Client: My target is a sugar phosphate isomerase/epimerase from Bacillales. The site is mostly loops, mixing aromatic side chains, charges and exposed backbone. How does a minibinder cover the greasy parts without leaving polar groups stranded?

Target sequence: MKFSICSWTFGEKPIEDIIKFASKVGYDEIEVHAAVDAYDWNYLREKAKDENIDIRGLSGDAEWLQEETDMAHSDPKKRRLAVEYFKKQVEAAEIVQAEYIVVSPSAPGKAVPLGNGEEDWVWAIESIQELAPFAQTKGVDLIIEPLNRYESCILNNAKQAKAFVEEVAAPNVKTMLDTFHMNIEETNLTTPFVELGEALGHIHVADTNRRGLGRGRLPFDEVAEGIKQSGYNGTITVECLAPGPDPFEANKTEESMEWIYTYAEETLHKLHQFFK

Starting binder, 70 residues: SDLDLSEEELKEIFRTGDVRKLPPGTYIRVYTDDPDGDPNDPDADDVLQVSFANGTIAYYRLRTEELEIR

Modelled complex:
């Protein structure tokens, strides 16, 4: 079991400082936000090596207010642009030698389907089927992330995610579970990990309110039991947000940054306790 | 608001999670609760920040079921 942390939750903090922090605290890996134009990806690869941190994967860069990142858009021209943008993200992943990129095929924040829901599902399938062969040539797995019903109009739970991956039918396409979203969408925090079986390619963790493990009421012992029963031995990535005025705000206050650091340290300690 | 949905209708949509009844183009993020709240309170609320295409913003607290429209 390896432990990683998402870079995007630190807002505008310089990526070098995030890498140094992760190394100092004892994380094995970092999941870098795939904002293609934000970094010199060759330089980033070398900085991570200097700090003994592996860039194992990327967090896909998509958001509904940027409609051209929506691989489930009703406009086929916008879907094509979204696929091409994700190809650039896959190229960044290849440069840093990442093995995966987390993908939400329907852009996060799009609560209402642009089609009838079934159409949106088909559009998402077709977009991932186009992207997957390209990613495979780069040695990159696509990891489909189900999101809660408020932030994604399709793909909300493990059952749907498994069906999606099976319909895509590509060897480098898998899915994942995020415990924040599971708390909203699943009736059981143990069985979804087992039900995904070999399709389970990644895991994100946060407590309720996206806080550090132990700072909310998520029954993480049930989550840990499911992970163990599944035989999953890959990466677990921490994705906690600060209790600031706007946890998605890139310009974090000093207090918010102190909580992000605290959550990262406490959560790593908890993960070591659960997965000794 | 200029929405075709009353406050009562919005509350019911958010309470049940039946968000497909919202206007097309609606953007939602799930926020953490009050930034001045106790960071150690395990019962802290989740807040939906809802941005409608017409520019209206709503905040809905999932546990207390309180709606604020701006």

Consultant: At the start, the binder's first strand runs past the target's Trp64, Gly109, Tyr150 and Phe248, while the following loop reaches the target's Arg211 and Arg217. All structures and outcomes here are computed, with nothing measured in an assay.

Client: What does Y27M/P35A do?

Consultant: It underperforms in silico, so the starting design remains the current lead. Met27, on the binder's first strand, keeps tyrosine's packing against the target's Glu63, Trp64, Leu65 and Gly109, but has no hydroxyl to hydrogen-bond with Glu63. In the loop, Ala35 gives up proline's contact with the target's Gly244 and Pro245. The binder also shifts, losing hydrogen bonds to the target's Glu151 and Arg211. Either mutation could be responsible.

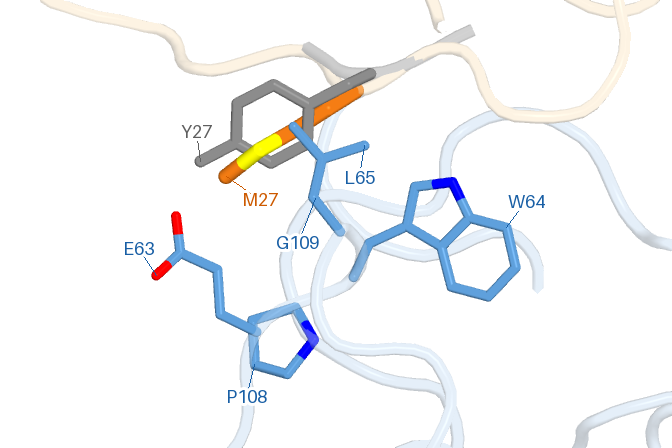
Y27M beside target Glu63, Trp64, Leu65 and Gly109, with the old side chain gray, the new one orange and target residues blue. In every panel, a dashed line is a polar contact in that particular model; the description keeps to bonds found in a majority of the models.

Client: And R20W/L48K?

Consultant: That mutant ranks far worse, with no reliable binding arrangement predicted. The binder's loop residue Arg20 originally lies against the target's Pro113 and hydrogen-bonds to its Cys153 backbone, while Leu48, on the second strand, meets the target's Tyr150. A rigid indole may fit poorly in arginine's place, and lysine brings charge to a nonpolar contact, but both explanations are inferences.

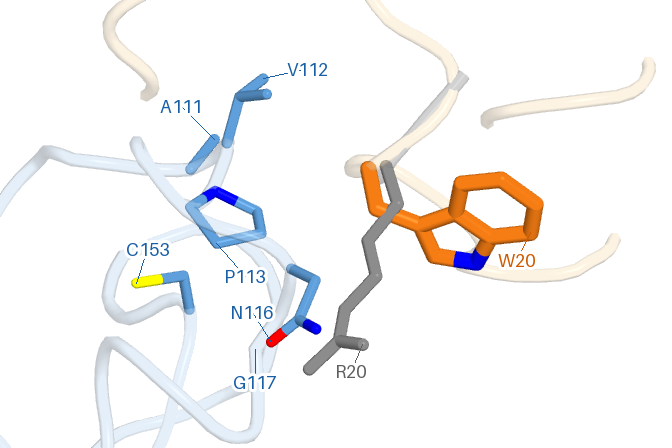
R20W, overlaid on the earlier pose, near target Val112, Pro113 and Cys153.

Client: How does G25F/V30W fare?

Consultant: Worse than the current lead. The binder's Phe25 reaches the target's Ala111 and Val112, but the loop loses glycine's backbone hydrogen bond to Trp64. On the first strand, Trp30 keeps the target's Tyr150 and finds Ile184, while giving up valine's contact with Phe180 and backbone bond to Glu151. The pose moves, suggesting that the added bulk displaces the binder from its backbone partners.

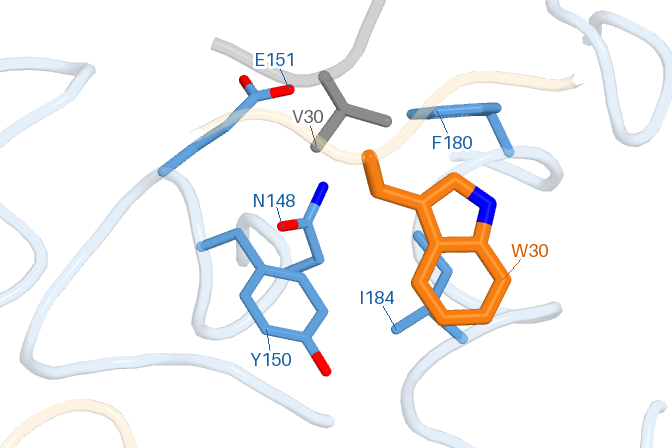
V30W among target Tyr150, Glu151, Phe180 and Ile184.

Client: What about R29Y/N40H?

Consultant: It underperforms by a wide margin. Tyr29, on the binder's first strand, packs against the target's Phe248 as arginine does. The loop's Asn40 only grazes the target's Arg211 and Arg215, and histidine finds no lasting partner. Elsewhere, the binder's Tyr27 loses Glu63 and its Arg20 loses Pro113. Removing a positive charge near the target's Glu63 may matter, though the local contacts hardly explain so large a drop.

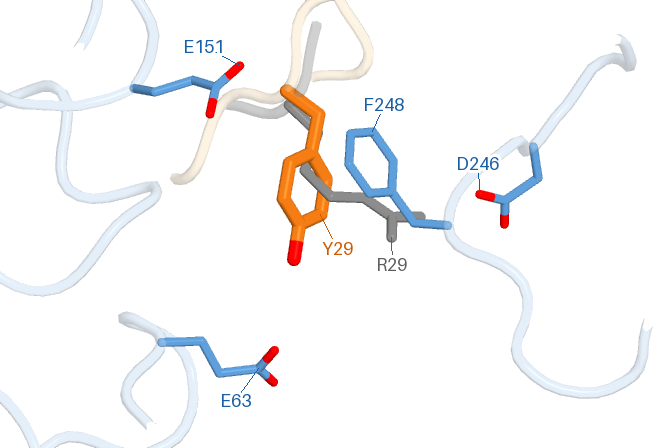
R29Y with target Glu63, Glu151, Asp246 and Phe248.

Client: What happens with L22Y/P42I?

Consultant: The ranking falls steeply, and the binder has no dependable placement. In the current lead, its Leu22 just brushes the target's Val112, and its Pro42 rests on the target's Gly216. Both sit in loops. Proline restricts the backbone, so replacing it might loosen the segment that presents the binder's Asp43 to the target's Arg217.

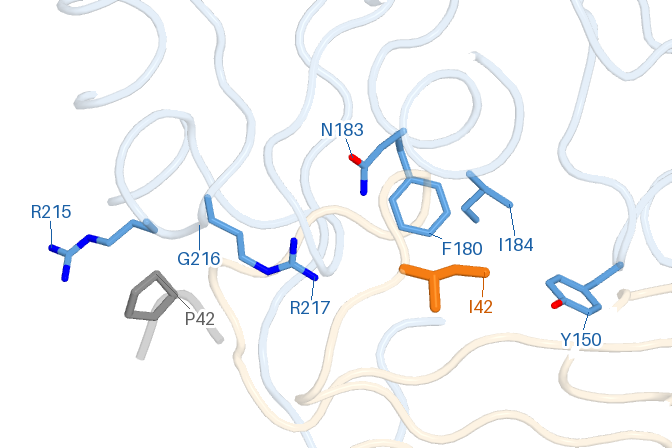
P42I, overlaid on the earlier pose, near target Arg215, Gly216 and Arg217.

Client: How about R20I/R63A?

Consultant: This pair ranks worse. The binder's Ile20 still meets the target's Pro113 but cannot hydrogen-bond to Cys153. Ala63 removes a loop charge close to the target's like-charged Arg217, which seems helpful in principle. However, the neighboring binder residue Leu62 leaves the target's Tyr150, and Pro39 loses its backbone bond to Arg211. Any relief from repulsion is apparently outweighed.

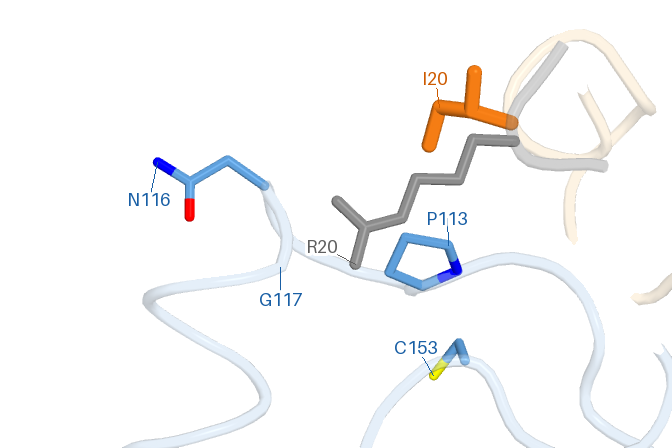
R20I near target Pro113 and Cys153.

Client: What is the result for Y27F/S51N?

Consultant: It outperforms the starting design in silico and becomes the current lead. The binder's Phe27 gives up the hydrogen bond to Glu63 and packs against the target's Trp64, Leu65, Gly109 and Lys110. On the second strand, Asn51 reaches Trp64, where serine has no consistent contact. The binder's Thr26 gains a backbone bond with the target's Ala111, although the Gly25 and Pro39 bonds disappear. A nonpolar ring may settle better on this largely greasy patch, but the credit belongs to the pair.

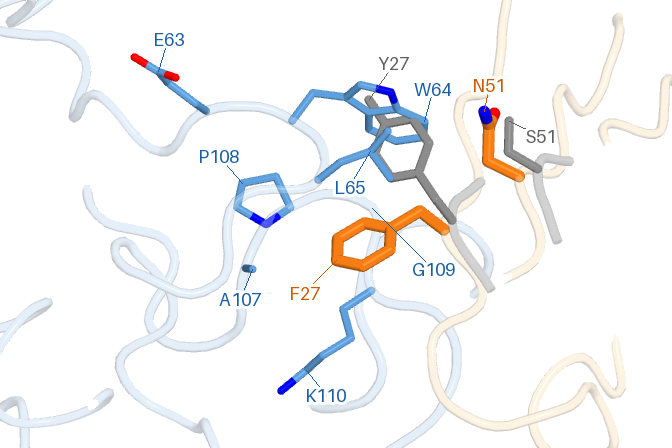
Y27F/S51N with target Glu63, Trp64, Leu65, Gly109 and Lys110.

Client: And R20P/F27Y on that background?

Consultant: Against the new lead, it ranks far worse. The binder's Pro20 only skims the target's Val112 and Pro113, where arginine packs against Pro113. Tyr27 keeps Trp64, Leu65 and Gly109, but loses Lys110 without restoring the Glu63 hydrogen bond. The binder's Arg29 and Asn51 also leave Trp64. With proline constraining the loop at the same time, the hydroxyl cannot take the blame alone.

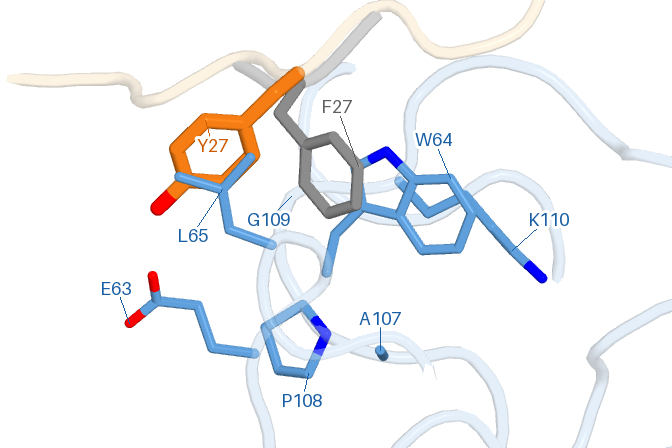
F27Y with target Glu63, Trp64, Leu65, Gly109 and Lys110.

Client: Where does F27S/T32W land?

Consultant: Below the current lead. The binder's Ser27 makes only glancing contact with the target's Trp64 and Gly109, probably being too small to cover the patch. Just past the first strand, Trp32 retains contact with the target's Asn209 and a backbone bond to Arg211, but loses threonine's hydrogen bond to the Asn209 backbone. The binder's Thr26 bond to Ala111 also goes, and a new salt bridge from its Arg29 to Glu63 does not rescue the mutant.

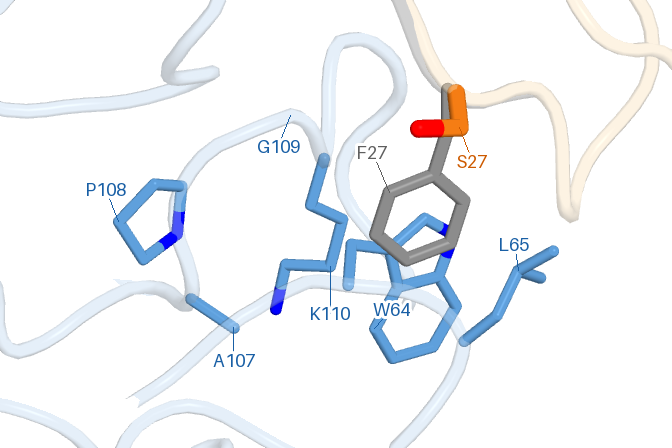
F27S with target Trp64, Leu65, Gly109 and Lys110.

Client: What does L22F/F27H give?

Consultant: A mutant that underperforms badly. The binder's Phe22 brushes the target's Val112 no more than leucine does. His27 hydrogen-bonds to the target's Glu63 and keeps Trp64 and Gly109, but loses Leu65 and Lys110. The binder's Val30 also loses its backbone bond to Glu151. A smaller, polar ring seems a poor exchange here, even with a hydrogen bond, though Phe22 may contribute.

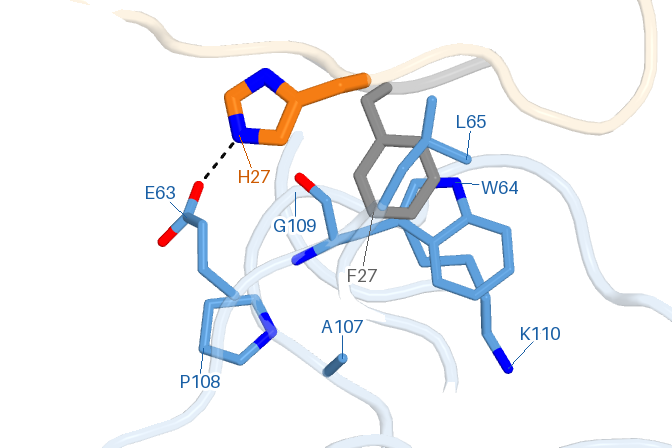
F27H with target Glu63, Trp64, Leu65, Gly109 and Lys110.

Client: How does S6T/D46L compare?

Consultant: It ranks better and takes over as the current lead. Neither serine nor threonine at binder position 6 holds a target contact. Nor does the loop's Asp46, but Leu46 packs against the target's helical residues Phe180 and Ile184. Covering that hydrophobic pair is the likeliest explanation, although the mutation is not tested alone. Elsewhere, the binder's Gly25 regains its bond to Trp64 and its Arg29 forms a salt bridge with Glu63, while Asn51 leaves Trp64.

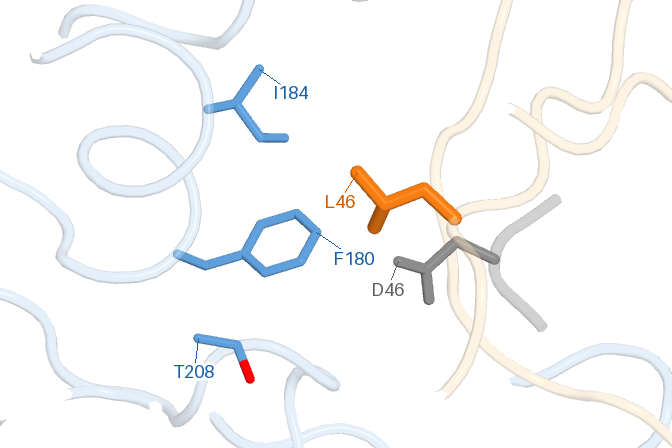
D46L with target Phe180, Ile184 and Thr208.

Client: What about T16S/P24V?

Consultant: It ranks far worse, and the predicted docking becomes unreliable. In the current lead, the binder's helical Thr16 lightly touches the target's Arg149, and its loop residue Pro24 grazes Val112. Such slight contacts do not explain the result. The mutations might instead disturb the binder's own shape ahead of the first strand.

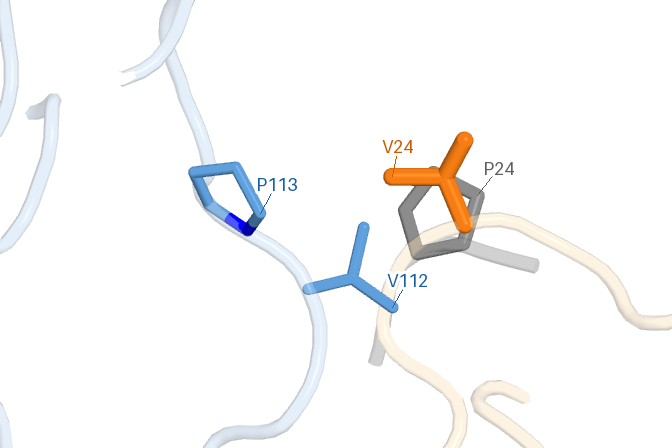
P24V, overlaid on the earlier pose, near target Val112 and Pro113.

Client: And P23A/L48I?

Consultant: The current lead outperforms it. The binder's Ala23 skims the target's Val112 as proline does, and Ile48 still meets Tyr150. However, the binder's Leu62 loses Tyr150, and the backbone bond to Trp64 moves from Gly25 to Thr26. Isoleucine's branching may rearrange the packing around Tyr150, or alanine may relax the loop.

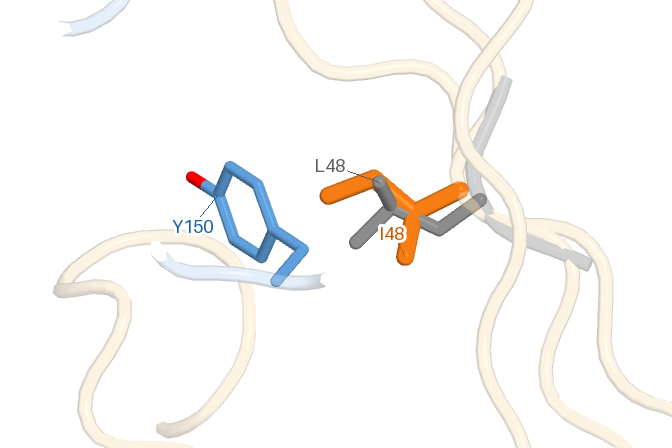
L48I against target Tyr150.

Client: What comes of R20I/L46W?

Consultant: It underperforms heavily in silico, with no trustworthy pose. The mutations replace the binder's Arg20, against the target's Pro113, and its Leu46, against Phe180 and Ile184. The earlier Ile20 mutant still docks, which casts suspicion on tryptophan's bulk, but the backgrounds differ and both changes could hurt.

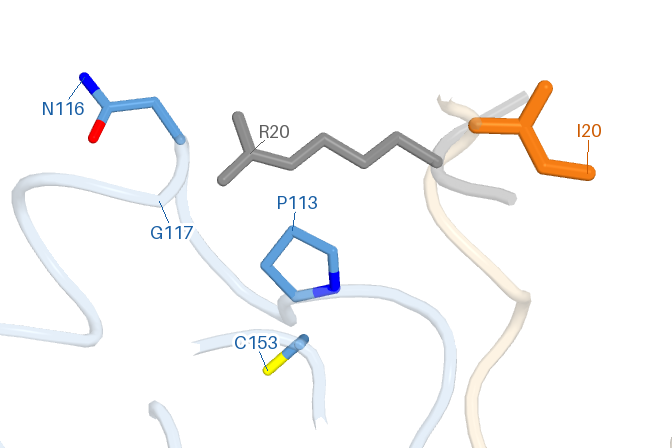
R20I, overlaid on the earlier pose, near target Pro113 and Cys153.

Client: Which design comes out best overall?

Consultant: The one carrying S6T/Y27F/D46L/S51N. It ranks far better than the start, and its interface is predicted with confidence.

Final binder: SDLDLTEEELKEIFRTGDVRKLPPGTFIRVYTDDPDGDPNDPDADLVLQVNFANGTIAYYRLRTEELEIR

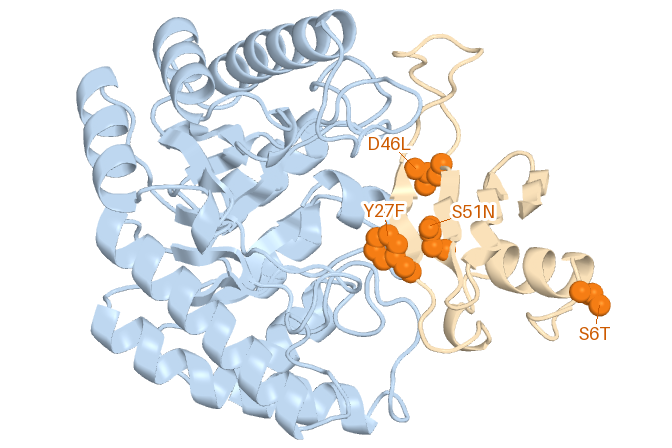
The whole final complex, with the target pale blue, the binder pale orange and side chains that differ from the start as orange spheres.

Client: So what does this target want from a binder?

Consultant: The predictions favor well-sized nonpolar side chains around a backbone that hydrogen-bonds to the target's loops. That means phenylalanine at binder position 27 for the target's Trp64 and Leu65, and leucine at 46 for Phe180 and Ile184. The binder's Val19, Ile28, Val30, Leu48 and Leu62 gather around the target's Tyr150, while its Gly25, Thr26, Ile28 and Val30 make backbone bonds to Trp64, Ala111, Gly109 and Glu151, respectively.

Polar groups have specific partners: the binder's Arg29 and Asp43 pair with the target's Glu63 and Arg217, and its Thr32 and Asn40 hydrogen-bond to Asn209 and Tyr263. The predictions also favor keeping the binder's Arg20 and loop prolines. They discourage small or polar replacements at 27, charge at 48, and tryptophan at 20, 30, 32 or 46. Since every mutant carries paired mutations, each of these preferences remains an inference.